# Fitting a minibinder to a bacterial phosphosugar isomerase

The site on this bacterial phosphosugar isomerase poses a problem of mixed chemistry. Its helices display aromatic and aliphatic side chains alongside amides and acids. A binder must cover the greasy surface while accommodating polar groups that give up water when buried.

Target sequence: MLAQTEGYAHYDEMVSAFASFESVVRGAQQQVQADARHFAEAWKTEKVIYMMGSGPSFGAAHQESICILLEMQWINSASIHSGEYFHGPFEITETGTPFILLKSSGRTRPLDDRAIRFIERYQGKLQIIDVEKVGIDALHASVREYFCGLLHNCVLDVYNLALATARNHPLTTRRYMWKVEY

Starting binder, 73 residues: MTLKEFLEKVEELYKAKKKGKFKESDLKEILKELAEDDDISFEEILEVINKFFTYFDKKKTLSYFLYFLKKKH

Co-folded model of the target and the binder:
């Protein structure tokens, strides 16, 4: 276990973080309700949405792209690590190119900032979900950056439901998965 | 157990859920194994928990994991 390899002080902070995380999530989800509805109305007709994120939040970006956008909504998508954006992917950016960027807290946040500046400069359509604006700081500094992905996943639940509702395309919609042989 | 092996276990549990064969005890067992594993890193633990969050009840996932984590000590 990580706590054993990094010392018992981090174990207590990890336990405390897990114990308080439900409260952090509840506050964050409540806080983003209006933004999620605005997002859903503005994005309901997009045929492609690129997910971005870095470090601990990249897994959440990838899962959103594969499991929600592609599988559940049938919206074309790919996931782009913020640190890889400038090594090819940035070429897709033009006026209106739709990006959802999961802005982390911790050592990879400068990568997110750099990508955001470029996307905005070239007028990409950008939805930022910033964990520092929805309560990550309630977790101890020693462990909070590792929870960015979990918080992003939970906050995305609100955006995902709002988008599915605006599109009249429920999150349970499937035509092949577990319905046909493959 | 490796990160890959834990992620595969979570994926298999999700496939069972889609087929109506989900047992909450299997979810608990994976979370117990995760909490008790001595070799997996904290970053990897959170990656596995994130996979659970995508497919399963987040509150139950947190509650069971915290319970097993505390019980190890």
């Amino acid at each position: 276990m990580l706590a054993q390899t990094e010392g018992y002080a981090h174990y207590d902070e990890m336990v405390s973080a897990f114990a308080s995380f439900e409260s952090v999530v509840r506050g964050a989800q409540q806080q983003v309700q209006a933004d999620a509805r605005h997002f859903a109305e503005a994005w309901k007709t997009e045929k492609v949405i690129y997910m971005m994120g870095s470090g601990p939040s990249f897994g959440a970006a990838h899962q959103e792209s594969i499991c929600i956008l592609l599988e559940m909504q049938w919206i074309n998508s790919a996931s782009i690590h913020s640190g890889e954006y400038f090594h090819g992917p940035f070429e897709i950016t033009e006026t209106g190119t739709p990006f959802i960027l999961l802005k982390s807290s911790g050592r990879t946040r400068p990568l997110d900032d750099r990508a955001i500046r470029f996307i905005e400069r070239y007028q990409g359509k950008l939805q930022i979900i910033d964990v520092e604006k929805v309560g990550i700081d309630a977790l101890h500094a020693s462990v909070r950056e590792y929870f960015c992905g979990l918080l992003h996943n939970c906050v995305l639940d609100v955006y995902n439901l709002a988008l599915a509702t605006a599109r009249n395309h429920p999150l349970t919609t499937r035509r092949y998965m577990w319905k046909v042989e493959y | 157990m490796t990160l890959k092996e834990f992620l595969e276990k979570v994926e298999e549990l999700y496939k069972a859920k889609k087929k109506g064969k989900f047992k909450e005890s299997d979810l608990k067992e994976i979370l117990k194994e995760l909490a008790e594993d001595d070799d997996i890193s904290f970053e990897e633990i959170l990656e596995v928990i994130n996979k659970f969050f995508t497919y399963f009840d987040k509150k139950k996932t947190l509650s069971y994991f915290l319970y097993f984590l505390k019980k190890k000590h």

The binder meets the site mainly through helices 3 and 4. Each variant mutates the best binder so far, called the reference, and is compared with it. Every structure and binding outcome here is a computational prediction, not a measurement.

## F42V

Problem: Binder Phe42, in helix 3, rests against the target's Met14, Tyr146 and Phe147. Should F42V be avoided?

Solution: Not necessarily; it is predicted to be neutral, and the reference stays. Valine reaches only Met14, so the ring's other contacts appear dispensable.

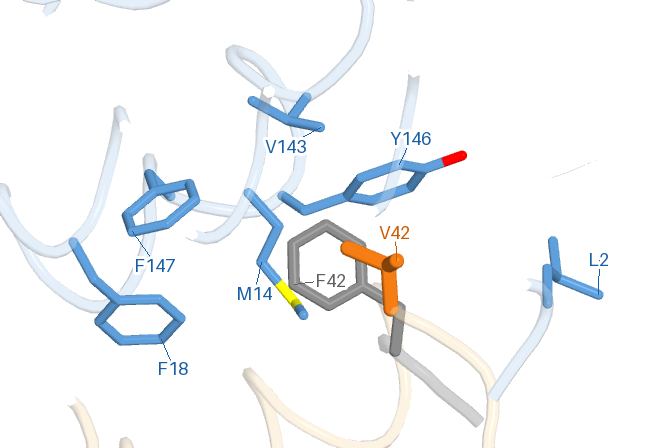
F42V near target Met14, Tyr146 and Phe147, with the old side chain gray, the new one orange and target residues blue. The close-ups each come from a single predicted structure, whose polar contacts are dashed; a bond that most other predictions lack is treated as absent in the text.

## E43Y

Problem: Binder Glu43, in helix 3, leans on target Tyr146. Is E43Y an upgrade or a downgrade?

Solution: Neither; it is a predicted sideways move and is not kept. Tyrosine touches target Pro56 instead, apparently an even trade.

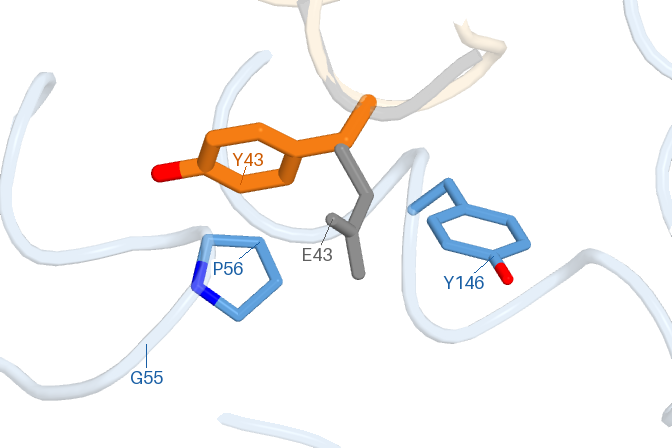
E43Y beside target Pro56 and Tyr146.

## E43T and N50I

Problem: Binder Glu43 touches target Tyr146, while Asn50, also in helix 3, hydrogen-bonds to the target's Gln63 and Asn153 and contacts Leu150. Which way do E43T and N50I shift affinity?

Solution: Neither way; affinity is likely unchanged, and the reference stands. Thr43 still meets Tyr146, and Ile50 lies against target Gly149 and Leu150. Hydrogen bonds from binder positions 50 and 54 disappear, perhaps offset by nonpolar contact.

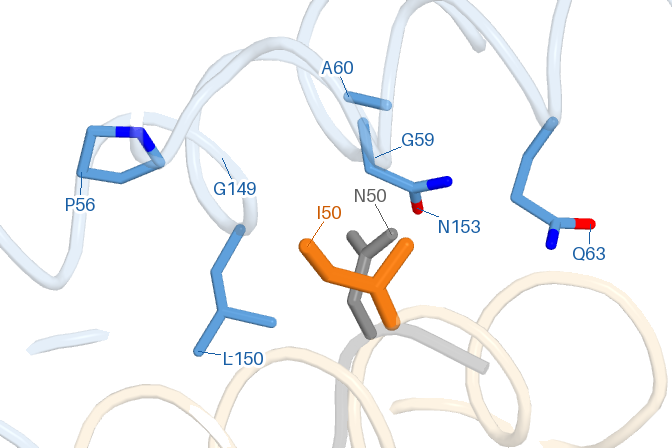
N50I among target Gln63, Gly149, Leu150 and Asn153.

## E43Q

Problem: Does E43Q, which removes the charge from binder Glu43 beside target Tyr146, undermine the reference?

Solution: No, it keeps pace in the prediction, but is not adopted. Glutamine retains the contact, suggesting that the charge matters little.

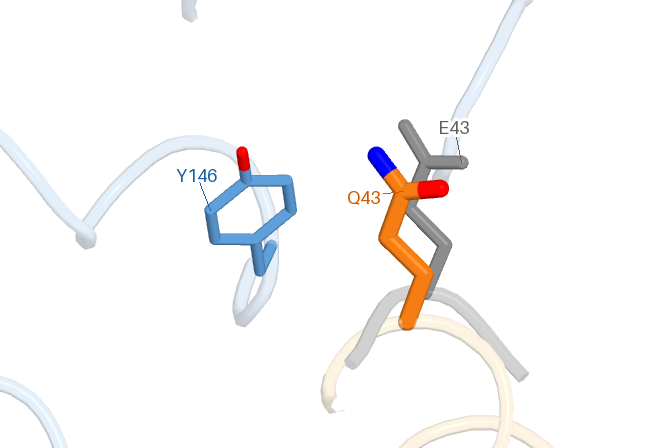
E43Q next to target Tyr146.

## F53L

Problem: Binder Phe53, in helix 3, nestles against the target's Phe21, Leu150 and Cys154. Should F53L be avoided?

Solution: Yes, predicted binding drops, and Phe53 stays. Leucine holds only Leu150, and binder Lys59 loses its salt bridge to target Glu22. The broad ring probably spans a patch that leucine cannot.

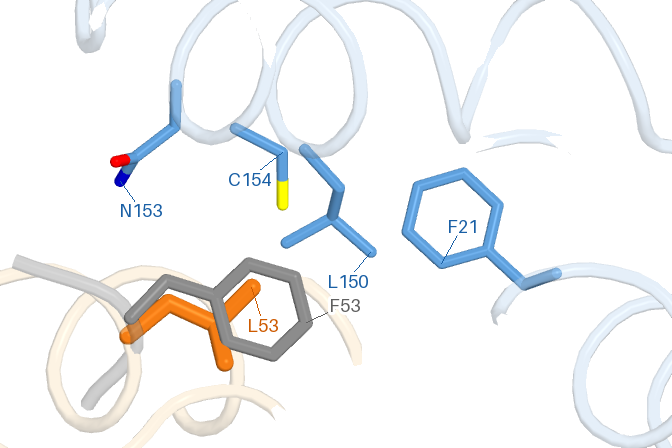
F53L facing target Phe21, Leu150 and Cys154.

## L46R and K59R

Problem: Binder Leu46, in helix 3, sits among the target's Phe18, Tyr146, Phe147 and Leu150. Lys59, in helix 4, pairs with target Glu22. Is L46R with K59R an upgrade or a downgrade?

Solution: A large predicted downgrade, so both are discarded. The binder has no reliable placement. Forcing a charge into Leu46's greasy surroundings is the likelier cause, though neither mutation is tested alone.

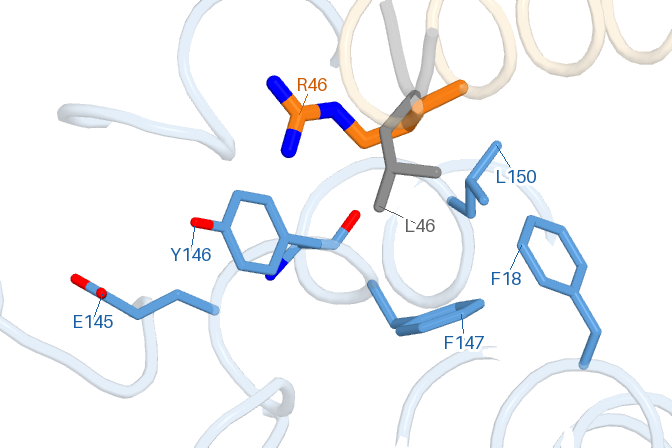
L46R with target Phe18, Tyr146, Phe147 and Leu150.

## I49M and F53S

Problem: In helix 3, binder Ile49 touches target Leu150, and Phe53 covers Phe21, Leu150 and Cys154. In which direction do I49M and F53S move affinity?

Solution: Downward; affinity likely drops sharply, and the pair is rejected. The modelled binding position becomes uncertain. Losing the ring is a plausible cause, but this variant cannot separate the mutations.

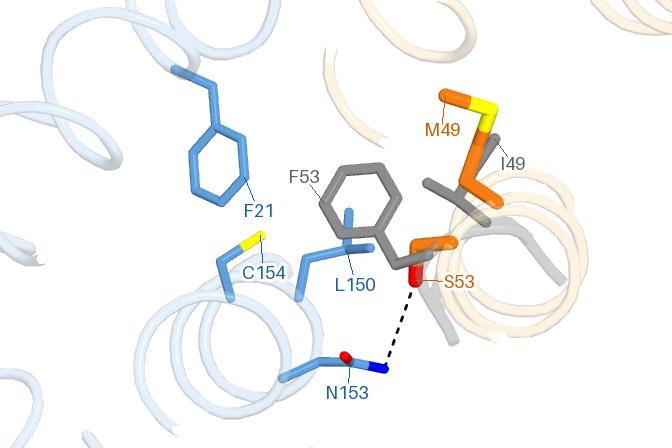
F53S and I49M near target Phe21, Leu150 and Cys154.

## K15R

Problem: Binder Lys15, in helix 1, lies against Trp178 in a target loop. Does K15R undermine the reference?

Solution: No, predicted binding holds level, and the reference remains. Arginine finds no lasting partner, so this contact probably contributes little.

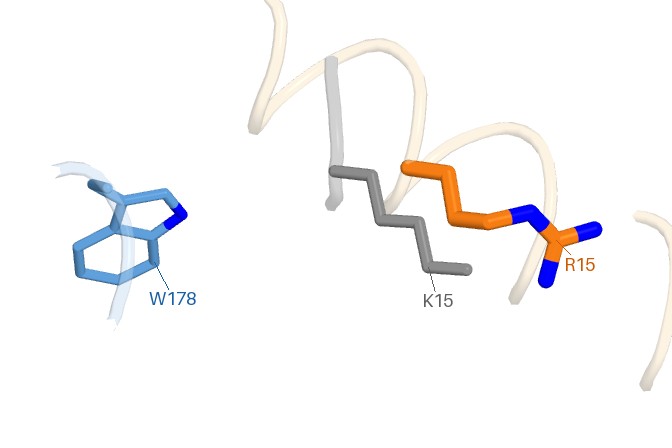
K15R near target Trp178.

## F53S

Problem: Binder Phe53 bridges the target's Phe21, Leu150 and Cys154. Should F53S on its own be avoided?

Solution: Yes, computed binding weakens, and it is dropped. Serine only grazes Leu150, binder Leu46 loses that same partner, and binder Asn50 loses its hydrogen bonds. The ring seems to steady its neighbors too.

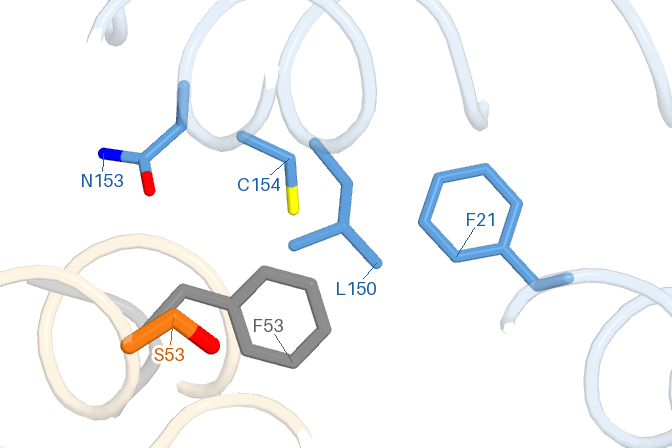
F53S opposite target Phe21, Leu150 and Cys154.

## I49M

Problem: Binder Ile49 contacts target Leu150. Is I49M alone an upgrade or a downgrade?

Solution: A predicted upgrade, and it becomes the reference. Methionine keeps Leu150 and also reaches target Phe18, probably because its longer, flexible chain fits between them. The gain comes although binder Asn50 and Thr54 stop hydrogen-bonding to target Gln63. Evidently it cannot make up for losing Phe53, given the earlier pairing.

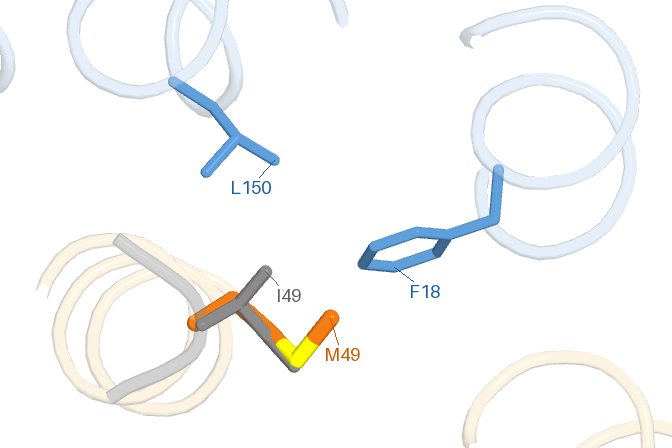
I49M with target Phe18 and Leu150.

## D38T and K58F

Problem: Binder Asp38, in a loop, makes a backbone hydrogen bond to target Tyr8. Lys58, in helix 4, touches the target's Cys154, hydrogen-bonds to Asn153 and forms a salt bridge with Asp157. Where do D38T and K58F send affinity?

Solution: Downward, by prediction, so neither is kept. Thr38 merely brushes target Gln4, while Phe58 meets the target's Phe21, Glu22, Val25 and Cys154. That added contact seemingly fails to repay the lost polar bonds, though either mutation could be responsible.

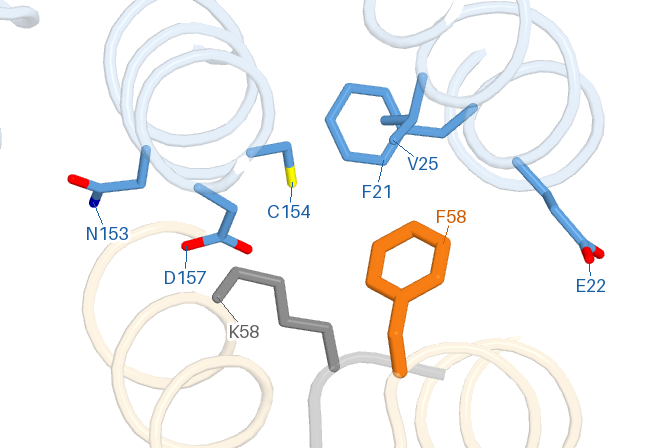
K58F among target Phe21, Val25, Asn153 and Asp157.

## I40L and K51L

Problem: Binder Ile40, in a loop, has no consistent target partner, and Lys51, in helix 3, skims target Gln63. Do I40L and K51L undermine the reference?

Solution: No, they build on it, improving predicted binding and giving a new reference. Leu40 remains without a partner and Leu51 still skims Gln63, so the contacts do not explain the gain.

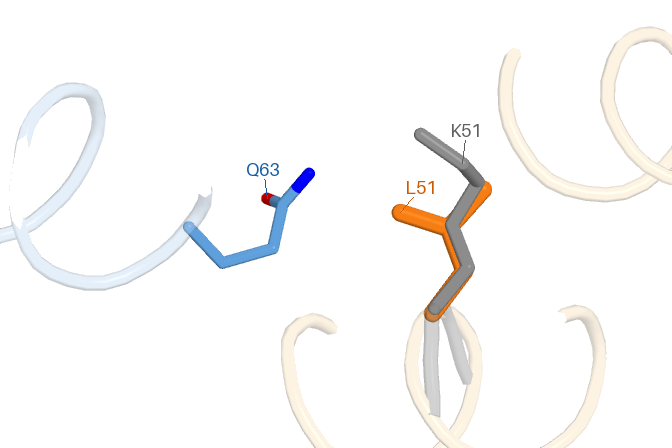
K51L beside target Gln63.

## F65P and L66A

Problem: In helix 4, binder Phe65 touches target Phe18, and Leu66 touches Phe18 and Ala19. Should F65P with L66A be avoided?

Solution: Yes, predicted binding falls steeply, and the reference stays. No dependable complex emerges. Proline may disrupt the helix while both mutations strip nonpolar surface, but their effects are not separated.

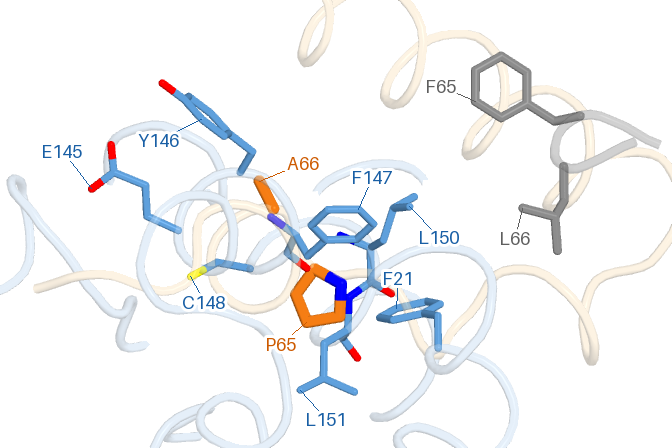
L66A and F65P, laid onto the earlier design's pose, near target Phe21, Phe147 and Leu150.

## K18R

Problem: Binder Lys18, in helix 1, rests on target Trp178. Is K18R an upgrade or a downgrade?

Solution: Neither, in the model, and lysine stays. Arginine keeps Trp178 but sits near the like-charged target Arg174, which may cancel any benefit.

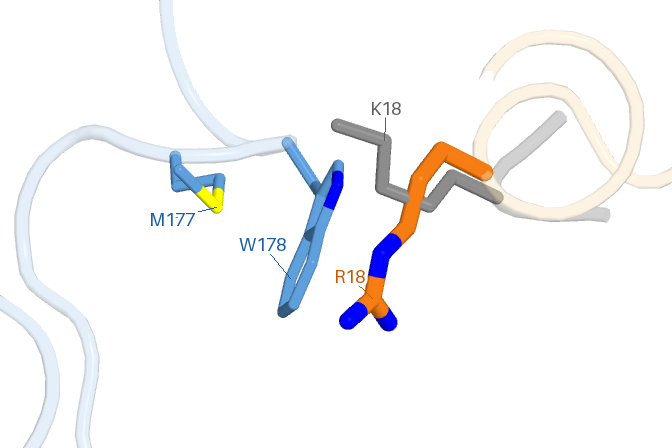
K18R by target Met177 and Trp178.

## F42L and N50L

Problem: Binder Phe42 now contacts the target's His10, Met14 and Tyr146, and Asn50 hydrogen-bonds to target Asn153. Which way do F42L and N50L shift affinity?

Solution: Upward; affinity likely rises, and this becomes the reference. Leu42 meets the target's Met14, Val143 and Tyr146, while Leu50 meets Gly59, Leu150 and Asn153. Neither earns sole credit. Since earlier variants carrying Val42 or Ile50 are neutral, shape or context probably matters beyond greasiness.

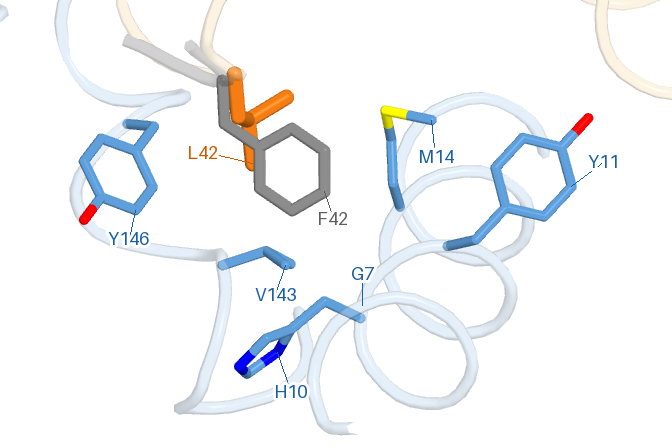
F42L among target His10, Met14, Val143 and Tyr146.

## F53V and F65W

Problem: Binder Phe53 covers the target's Phe21, Leu150 and Cys154, and Phe65 touches target Phe18. Do F53V and F65W undermine the reference?

Solution: Yes, predicted binding declines, and both are left out. Trp65 retains Phe18, but Val53 reaches only Leu150, which binder Met49 no longer touches. This fits the other losses on shrinking Phe53, though tryptophan may contribute.

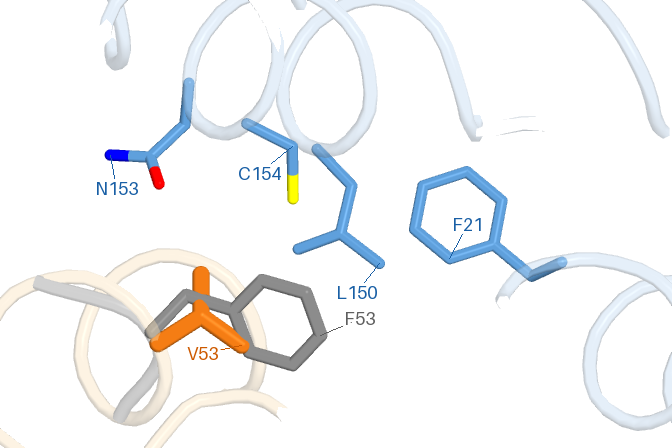
F53V facing target Phe21, Leu150 and Cys154.

## The final design

The best design carries I40L, F42L, I49M, N50L and K51L. It is predicted to bind far better than the start, with a confidently modelled interface.

Final binder: MTLKEFLEKVEELYKAKKKGKFKESDLKEILKELAEDDDLSLEEILEVMLLFFTYFDKKKTLSYFLYFLKKKH

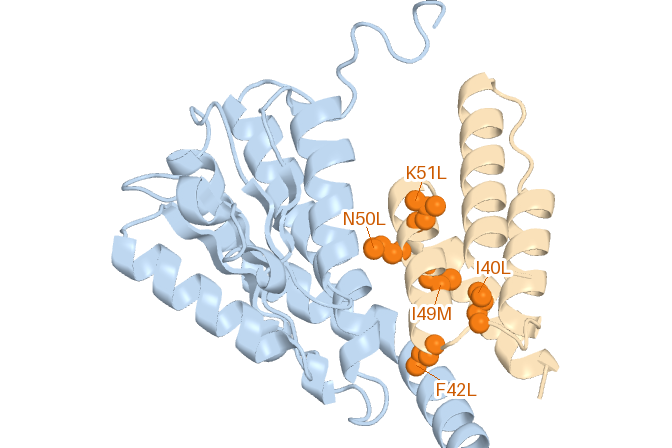
The final complex, with the target pale blue, the binder pale orange and side chains that differ from the start as orange spheres.

## What this target wants

The predictions favor a continuous nonpolar face over the target's Phe18, Phe21, Tyr146 and Leu150. On the binder, that means a broad ring at 53, methionine at 49 and leucine at 46, with leucines at 42 and 50 favored as a pair. Leu62, Phe65, Leu66 and Leu69 extend this face along helix 4.

At the rim, the favored design keeps binder Lys58 and Lys59 opposite target Asp157 and Glu22. Binder positions 15, 18 and 43 tolerate the substitutions tried, and leucines at 40 and 51 help together for unclear reasons.

The predictions argue most clearly against shrinking Phe53. On evidence from paired mutations only, they also discourage a charge at 46, replacing Lys58 with a ring, and proline at 65 alongside alanine at 66.